Changes to a minibinder for a bacterial PAC domain-containing protein

Target, a bacterial PAC domain-containing protein: MNDHTTDDALMTQAVLDSIPDVIFYKDLDGVYRRGNKAWGELVGRPVATLLGKTDFELFPQDVATSFREQDLAMLRSRQSQRNDEWLDYPDGRRVLVETLKAPVFDRDGTLIGLVGVCRDITQRAG

Starting binder, a 63-residue minibinder: MSEERLEEAIDAFERAVDAGSPDAPILLMKVWLLGESGVPLESLRERLRRILRRYRERIRRRR

Backbone model:
Amino acid sequence: MNDHTTDDALMTQAVLDSIPDVIFYKDLDGVYRRGNKAWGELVGRPVATLLGKTDFELFPQDVATSFREQDLAMLRSRQSQRNDEWLDYPDGRRVLVETLKAPVFDRDGTLIGLVGVCRDITQRAG
Amino acid sequence: MSEERLEEAIDAFERAVDAGSPDAPILLMKVWLLGESGVPLESLRERLRRILRRYRERIRRRR
Repeated sequence: MNDHTTDDALMTQAVLDSIPDVIFYKDLDGVYRRGNKAWGELVGRPVATLLGKTDFELFPQDVATSFREQDLAMLRSRQSQRNDEWLDYPDGRRVLVETLKAPVFDRDGTLIGLVGVCRDITQRAG
Repeated sequence: MSEERLEEAIDAFERAVDAGSPDAPILLMKVWLLGESGVPLESLRERLRRILRRYRERIRRRR
């Protein structure tokens, strides 16, 4: 169980879980394959229950459709995108975030999906 | 070659960590995904572990 490769993955996940930003990876089909604790808190479910799902299984259809259209446009352009948006947490909080999405590639340079990060900017630059 | 892409990603992640850049999280995820697409050299694994320890310390200081 605890070989060097497994230990590296556990350490990486632990670091990601200590970061307050929402962080996730979706493959080309829009399926969530990685995510941190903050992402699970945004959706309101444990991360393990969210892996293997798409936005269509997690959000209202109009929201999920908008996300998929934006993601596909970004993936076709292969250019990172940044936007500000309001997120509604399950407890009723509304948080202004800066969302960055970027294409990700394997070692051969093949596009394998996107990584997204949402950073709370409610207290931006005073 | 395949190790070059991973090493470049680690370089970018390290610079972001040391600068306190808000990009460090996305760069870490990129490093992780590149590492999973092959078997990284042990020296790169050790380097990444050292960077991760520094990053955890920076995160602790902000909380």

All structures and outcomes below were computed, not measured, and each outcome reflects an assessment of the predicted interface.

Step 1. L28→P + M29→W brought a large decline in predicted affinity from the starting design, the first incumbent. In the binder's second helix, L28 had rested against target T12, V15 and L16, and M29 against target Y25, R34 and V115. The variant could not be placed reliably on the target. Proline disrupts helices and tryptophan needs much more room than methionine, so either may have been responsible.

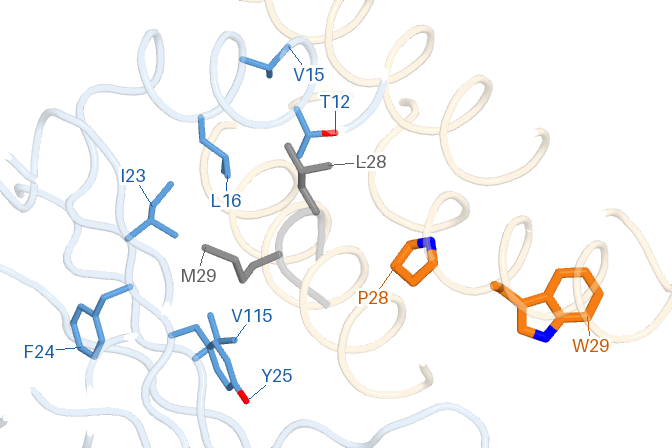
L28→P + M29→W laid onto the earlier pose near target T12, V15, L16, Y25 and V115, with old side chains gray, new ones orange and target residues blue. Here and below, any dashes link polar atoms that lie close in one sampled model; the description keeps to bonds found in a majority of the models.

Step 2. With W32→I + P40→M, the binder's hold was predicted to tighten. In the second helix, W32 had spread across target A9, T12, Q13, L16 and R34, whereas I32 kept to T12, L16 and R34. Binder M29 gained target L16, and the binder's V39 backbone formed a hydrogen bond with target R107, although binder L28 lost target T12 and V15. Loop residue 40 went from grazing target R107 to no lasting contact. The compact isoleucine may have let the helix settle better, but neither change was tested alone. This variant became the incumbent.

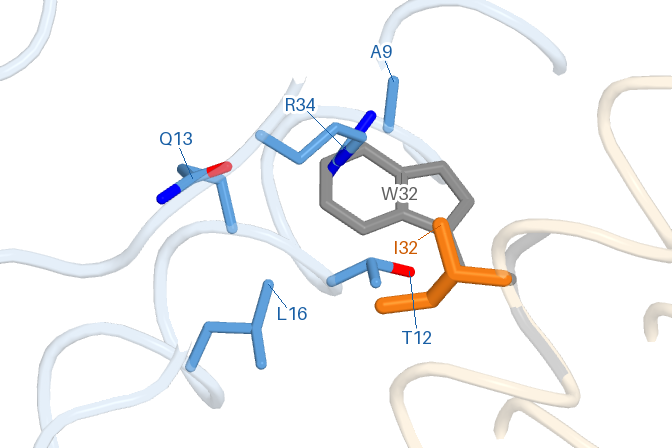
W32→I beside target A9, T12, Q13, L16 and R34.

Step 3. The S2→A + A12→E + E46→R variant was modelled as engaging the target about as strongly as the incumbent, which stayed. In the first helix, alanine lay against target R107 as serine had. Binder positions 12 and 46 made no sustained contact before or after, which probably explains why their new charges mattered little.

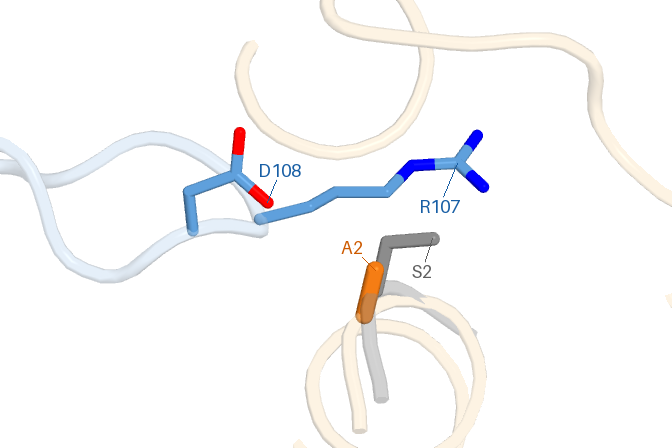
S2→A beside target R107 and D108.

Step 4. With S2→W + M29→Y + V39→F, binding was expected to weaken sharply. Binder W2 still met target R107, but Y29 lost methionine's contacts with target L16 and I23, and F39 lost the backbone hydrogen bond to target R107. The binder shifted, loosening its second helix from target L16, I19 and V117. Its R62 paired with target D21 but also approached the positive target R119. As in step 1, a ring at position 29 may have fitted poorly, though the other bulky changes could have contributed.

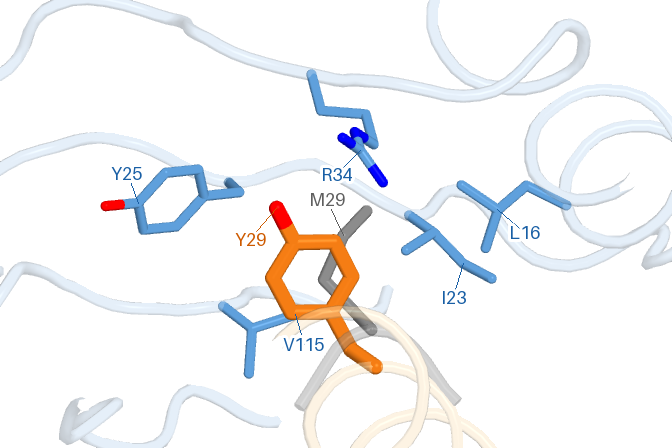
M29→Y among target L16, I23, Y25, R34 and V115.

Step 5. For E36→W + R53→F, predicted binding was weaker than the incumbent's. E36, in the binder's second helix, had formed a salt bridge with target R34. Tryptophan still touched that arginine but could not pair with its charge. Binder position 53 gave up only a marginal contact with target M11, making the lost bridge the likelier cause.

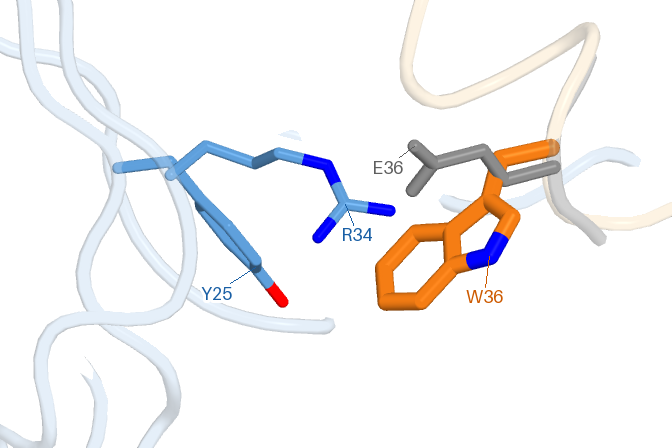
E36→W beside target Y25 and R34.

Step 6. The computed outcome for S2→P + I26→A + L34→M was a gain over the incumbent. Binder M34 kept leucine's contacts with target D106 and R107 and added a backbone hydrogen bond to R107. Binder P2 stayed against that arginine, and binder R5 reached target D108. Meanwhile, A26 largely surrendered isoleucine's packing against target L100, A102, V115 and V117. A smaller residue there and a flexible one at 34 may have seated the second helix better against the target loop, but their effects were not separated. This variant became the incumbent.

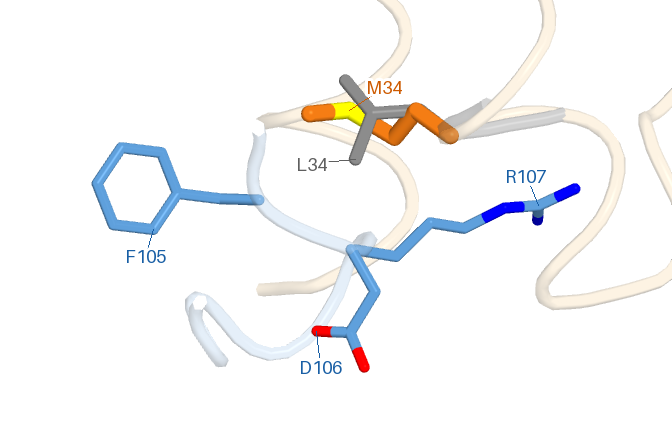
L34→M beside target F105, D106 and R107.

Step 7. S37→E + R56→Q left predicted affinity about level, and the incumbent stayed. Binder E37 kept serine's hydrogen bond to the target R107 backbone and lay against D106 and R107, but its negative charge near D106 may have offset the extra contact. Binder A26 gained target V115 while binder L33 lost target V104. In the third helix, Q56 covered target V15 as arginine had.

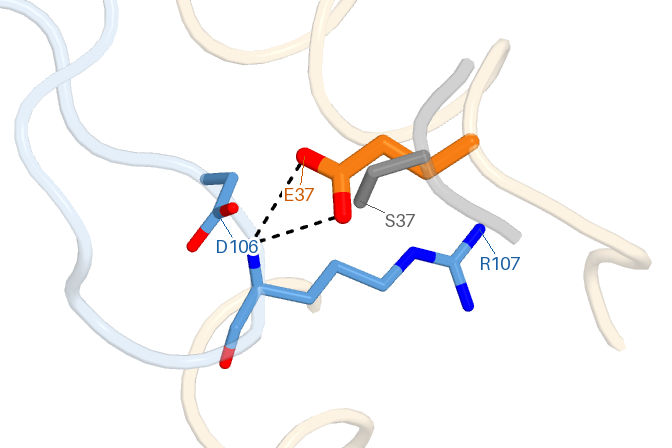
S37→E beside target D106 and R107.

Step 8. With P22→L + R45→Q + R49→Y, the binder's hold was predicted to loosen. Loop residue 22 extended its reach from target R119 to E98, L100 and V117. In the third helix, however, R45 and R49 had each paired with target D8. Q45 only skimmed target H4 and D8, and Y49 lay on target M11 instead. Binder P25 and L33 also lost target I19 and V104, respectively. The added nonpolar contact apparently could not repay these losses.

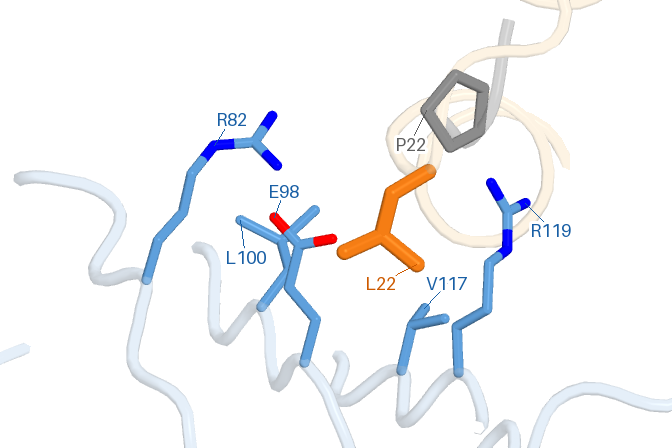
P22→L near target R82, E98, L100, V117 and R119.

Step 9. The L6→N + L33→E + M34→S variant was modelled as binding less strongly than the incumbent. Binder N6 nearly lost touch with target R107. Binder E33 kept target Y25 and gained a salt bridge with target R34, but left target V104. Binder S34 hydrogen-bonded to the target R107 backbone without packing against that residue, and binder G35 and G38 lost their backbone bonds to it. Polar groups seemed poor substitutes for this set of hydrophobic side chains.

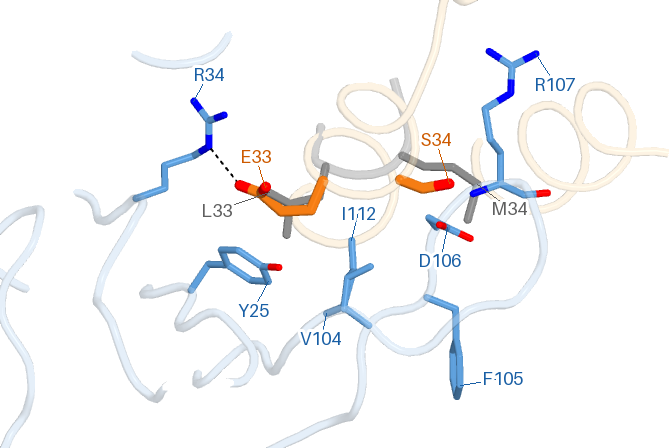
L33→E + M34→S near target Y25, R34, V104, D106 and R107.

Step 10. With V39→P + E42→R, binding was expected to remain much the same, so the incumbent stayed. Binder loop position 39 bonded to target R107 through its backbone, and proline preserved that bond. Binder position 42 lost only a faint contact with target H4.

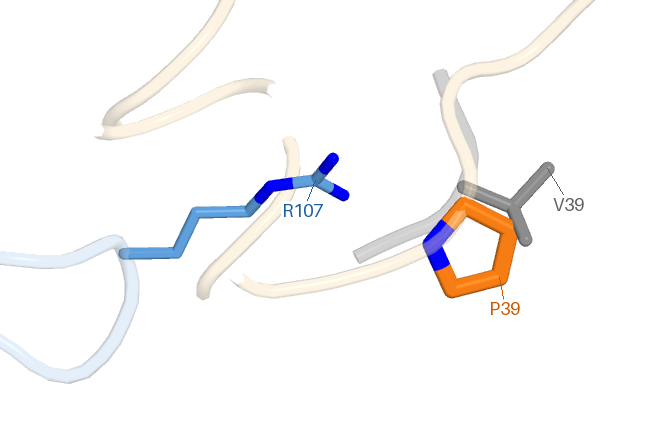
V39→P beside target R107.

Step 11. For V39→T + R56→Q, predicted binding was on par with the incumbent's, and neither change was kept. Threonine, similar in shape to valine, retained the backbone bond to target R107. Binder Q56 again lay on target V15, suggesting that this contact did not need arginine's charge.

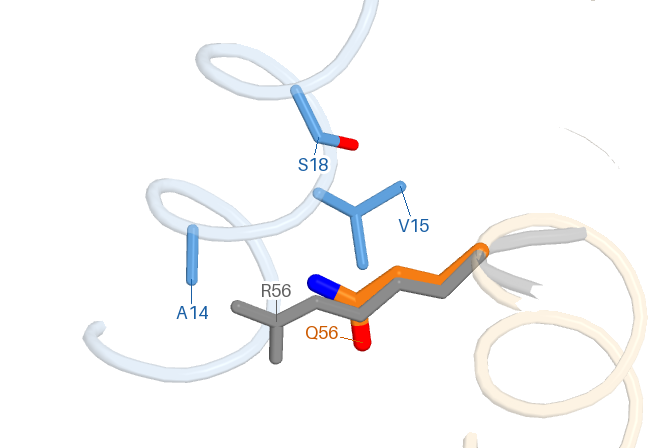
R56→Q near target A14, V15 and S18.

Step 12. The computed outcome for E3→V + P22→V was essentially a tie, leaving the incumbent in place. Binder V22 met target R119 as proline had. Binder V3 lost the salt bridge to target R107 at little apparent cost, perhaps because a pair near the chain end is exposed to water.

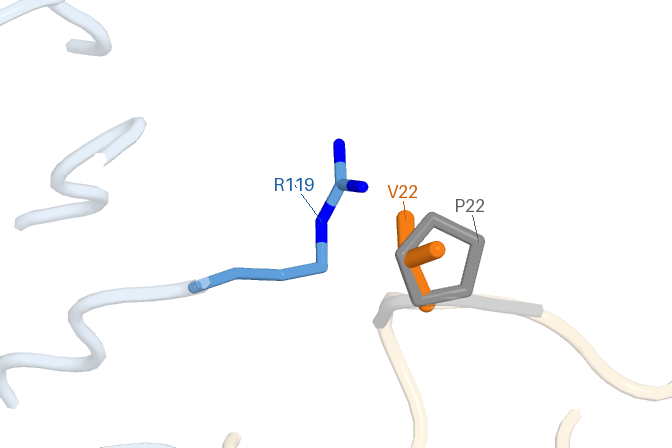
P22→V beside target R119.

Step 13. K30→R + M34→E + G35→M brought a large decline in predicted affinity. Binder R30 hydrogen-bonded to the target P103 backbone, where lysine had made only slight contact. But binder E34 left target D106 and R107, and M35 exchanged glycine's backbone bond to R107 for packing on target D8 and T12. The binder shifted, and its E3 and R5 lost their polar links to target R107. Repulsion from target D106 and crowding at binder position 35 were both plausible causes.

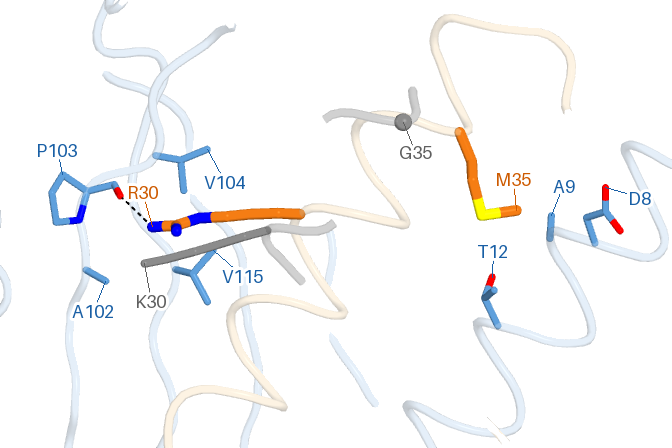
K30→R + G35→M near target D8, T12, P103 and V104.

Step 14. With M29→R + E36→D, the binder's hold was predicted to loosen greatly, and no dependable pose emerged. Binder M29 had sat among target L16, Y25, R34 and V115. Arginine would bring a positive charge into that largely nonpolar site, beside another arginine. The shorter aspartate at 36 may also have struggled to reach target R34.

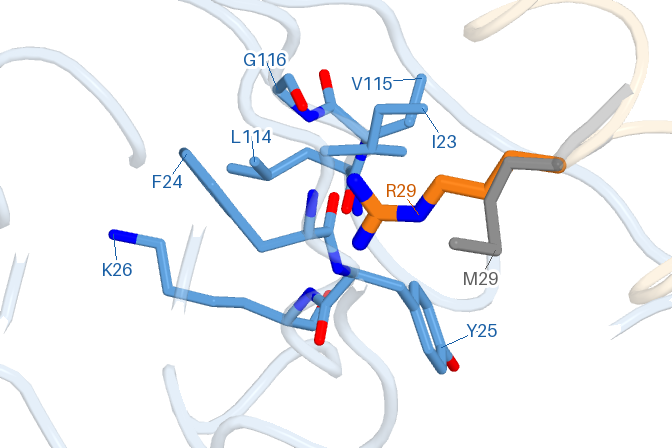
M29→R laid onto the earlier pose near target I23, F24, Y25 and V115.

Step 15. The R5→A + E36→H + Y55→E variant was modelled as binding far less strongly than the incumbent. Binder A5 still touched target R107 but lost the hydrogen bond to its backbone and the contacts with D108 and G109. Binder H36 offered target R34 a hydrogen bond in place of a salt bridge. In the third helix, Y55 had covered target V15 and I19, whereas glutamate hardly reached V15. Every helix lost something, so no single change could be blamed.

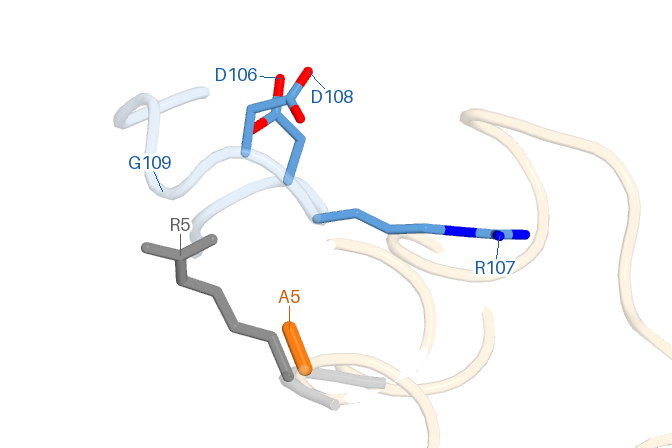
R5→A near target D106, R107, D108 and G109.

Step 16. With P2→S + G35→A + V39→P, binding was expected to hold about steady, and the incumbent stayed. Binder A35 and P39 kept their backbone bonds to target R107, while S2 only brushed it. The tolerated return to serine suggested that proline at position 2 was not the main source of the gain in step 6.

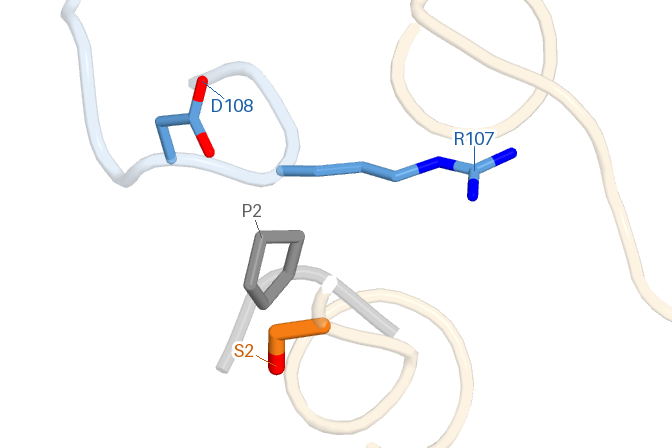
P2→S beside target R107 and D108.

The best design was that of step 6, carrying S2→P + I26→A + W32→I + L34→M + P40→M. It had a confidently modelled interface and was predicted to bind better than the starting design.

Final binder: MPEERLEEAIDAFERAVDAGSPDAPALLMKVILMGESGVMLESLRERLRRILRRYRERIRRRR

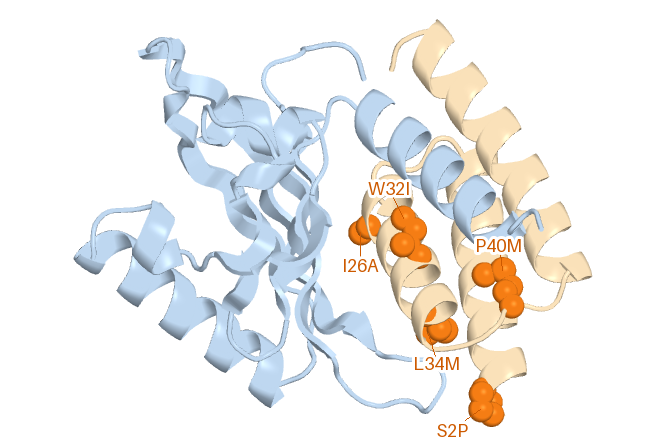
The final complex, with the target pale blue, the binder pale orange and the side chains that differ from the start as orange spheres.

The predictions favored a hydrophobic second helix: binder M29 among target L16, Y25 and V115, a compact I32 against target T12 and L16, and L33 on target Y25 and V104. Binder P25 and Y55 covered the patch around target I19. At the target's R107 loop, the favored binder had R5, L6 and M34, with glycine or alanine at 35 and valine, threonine or proline at 39 preserving backbone hydrogen bonds. Charge pairing favored glutamate at binder 36 for target R34, and arginines at 45 and 49 for target D8. Binder positions 3, 12, 42, 46 and 56 tolerated the replacements tried.

The predictions argued against aromatic or charged residues at binder 29, proline at 28, polar residues at 33 and 34, bulk at 35 or 39, an acid at 55, and loss of the charge pairs with target R34 and D8. These changes all came in combinations, so each individual preference remained an inference.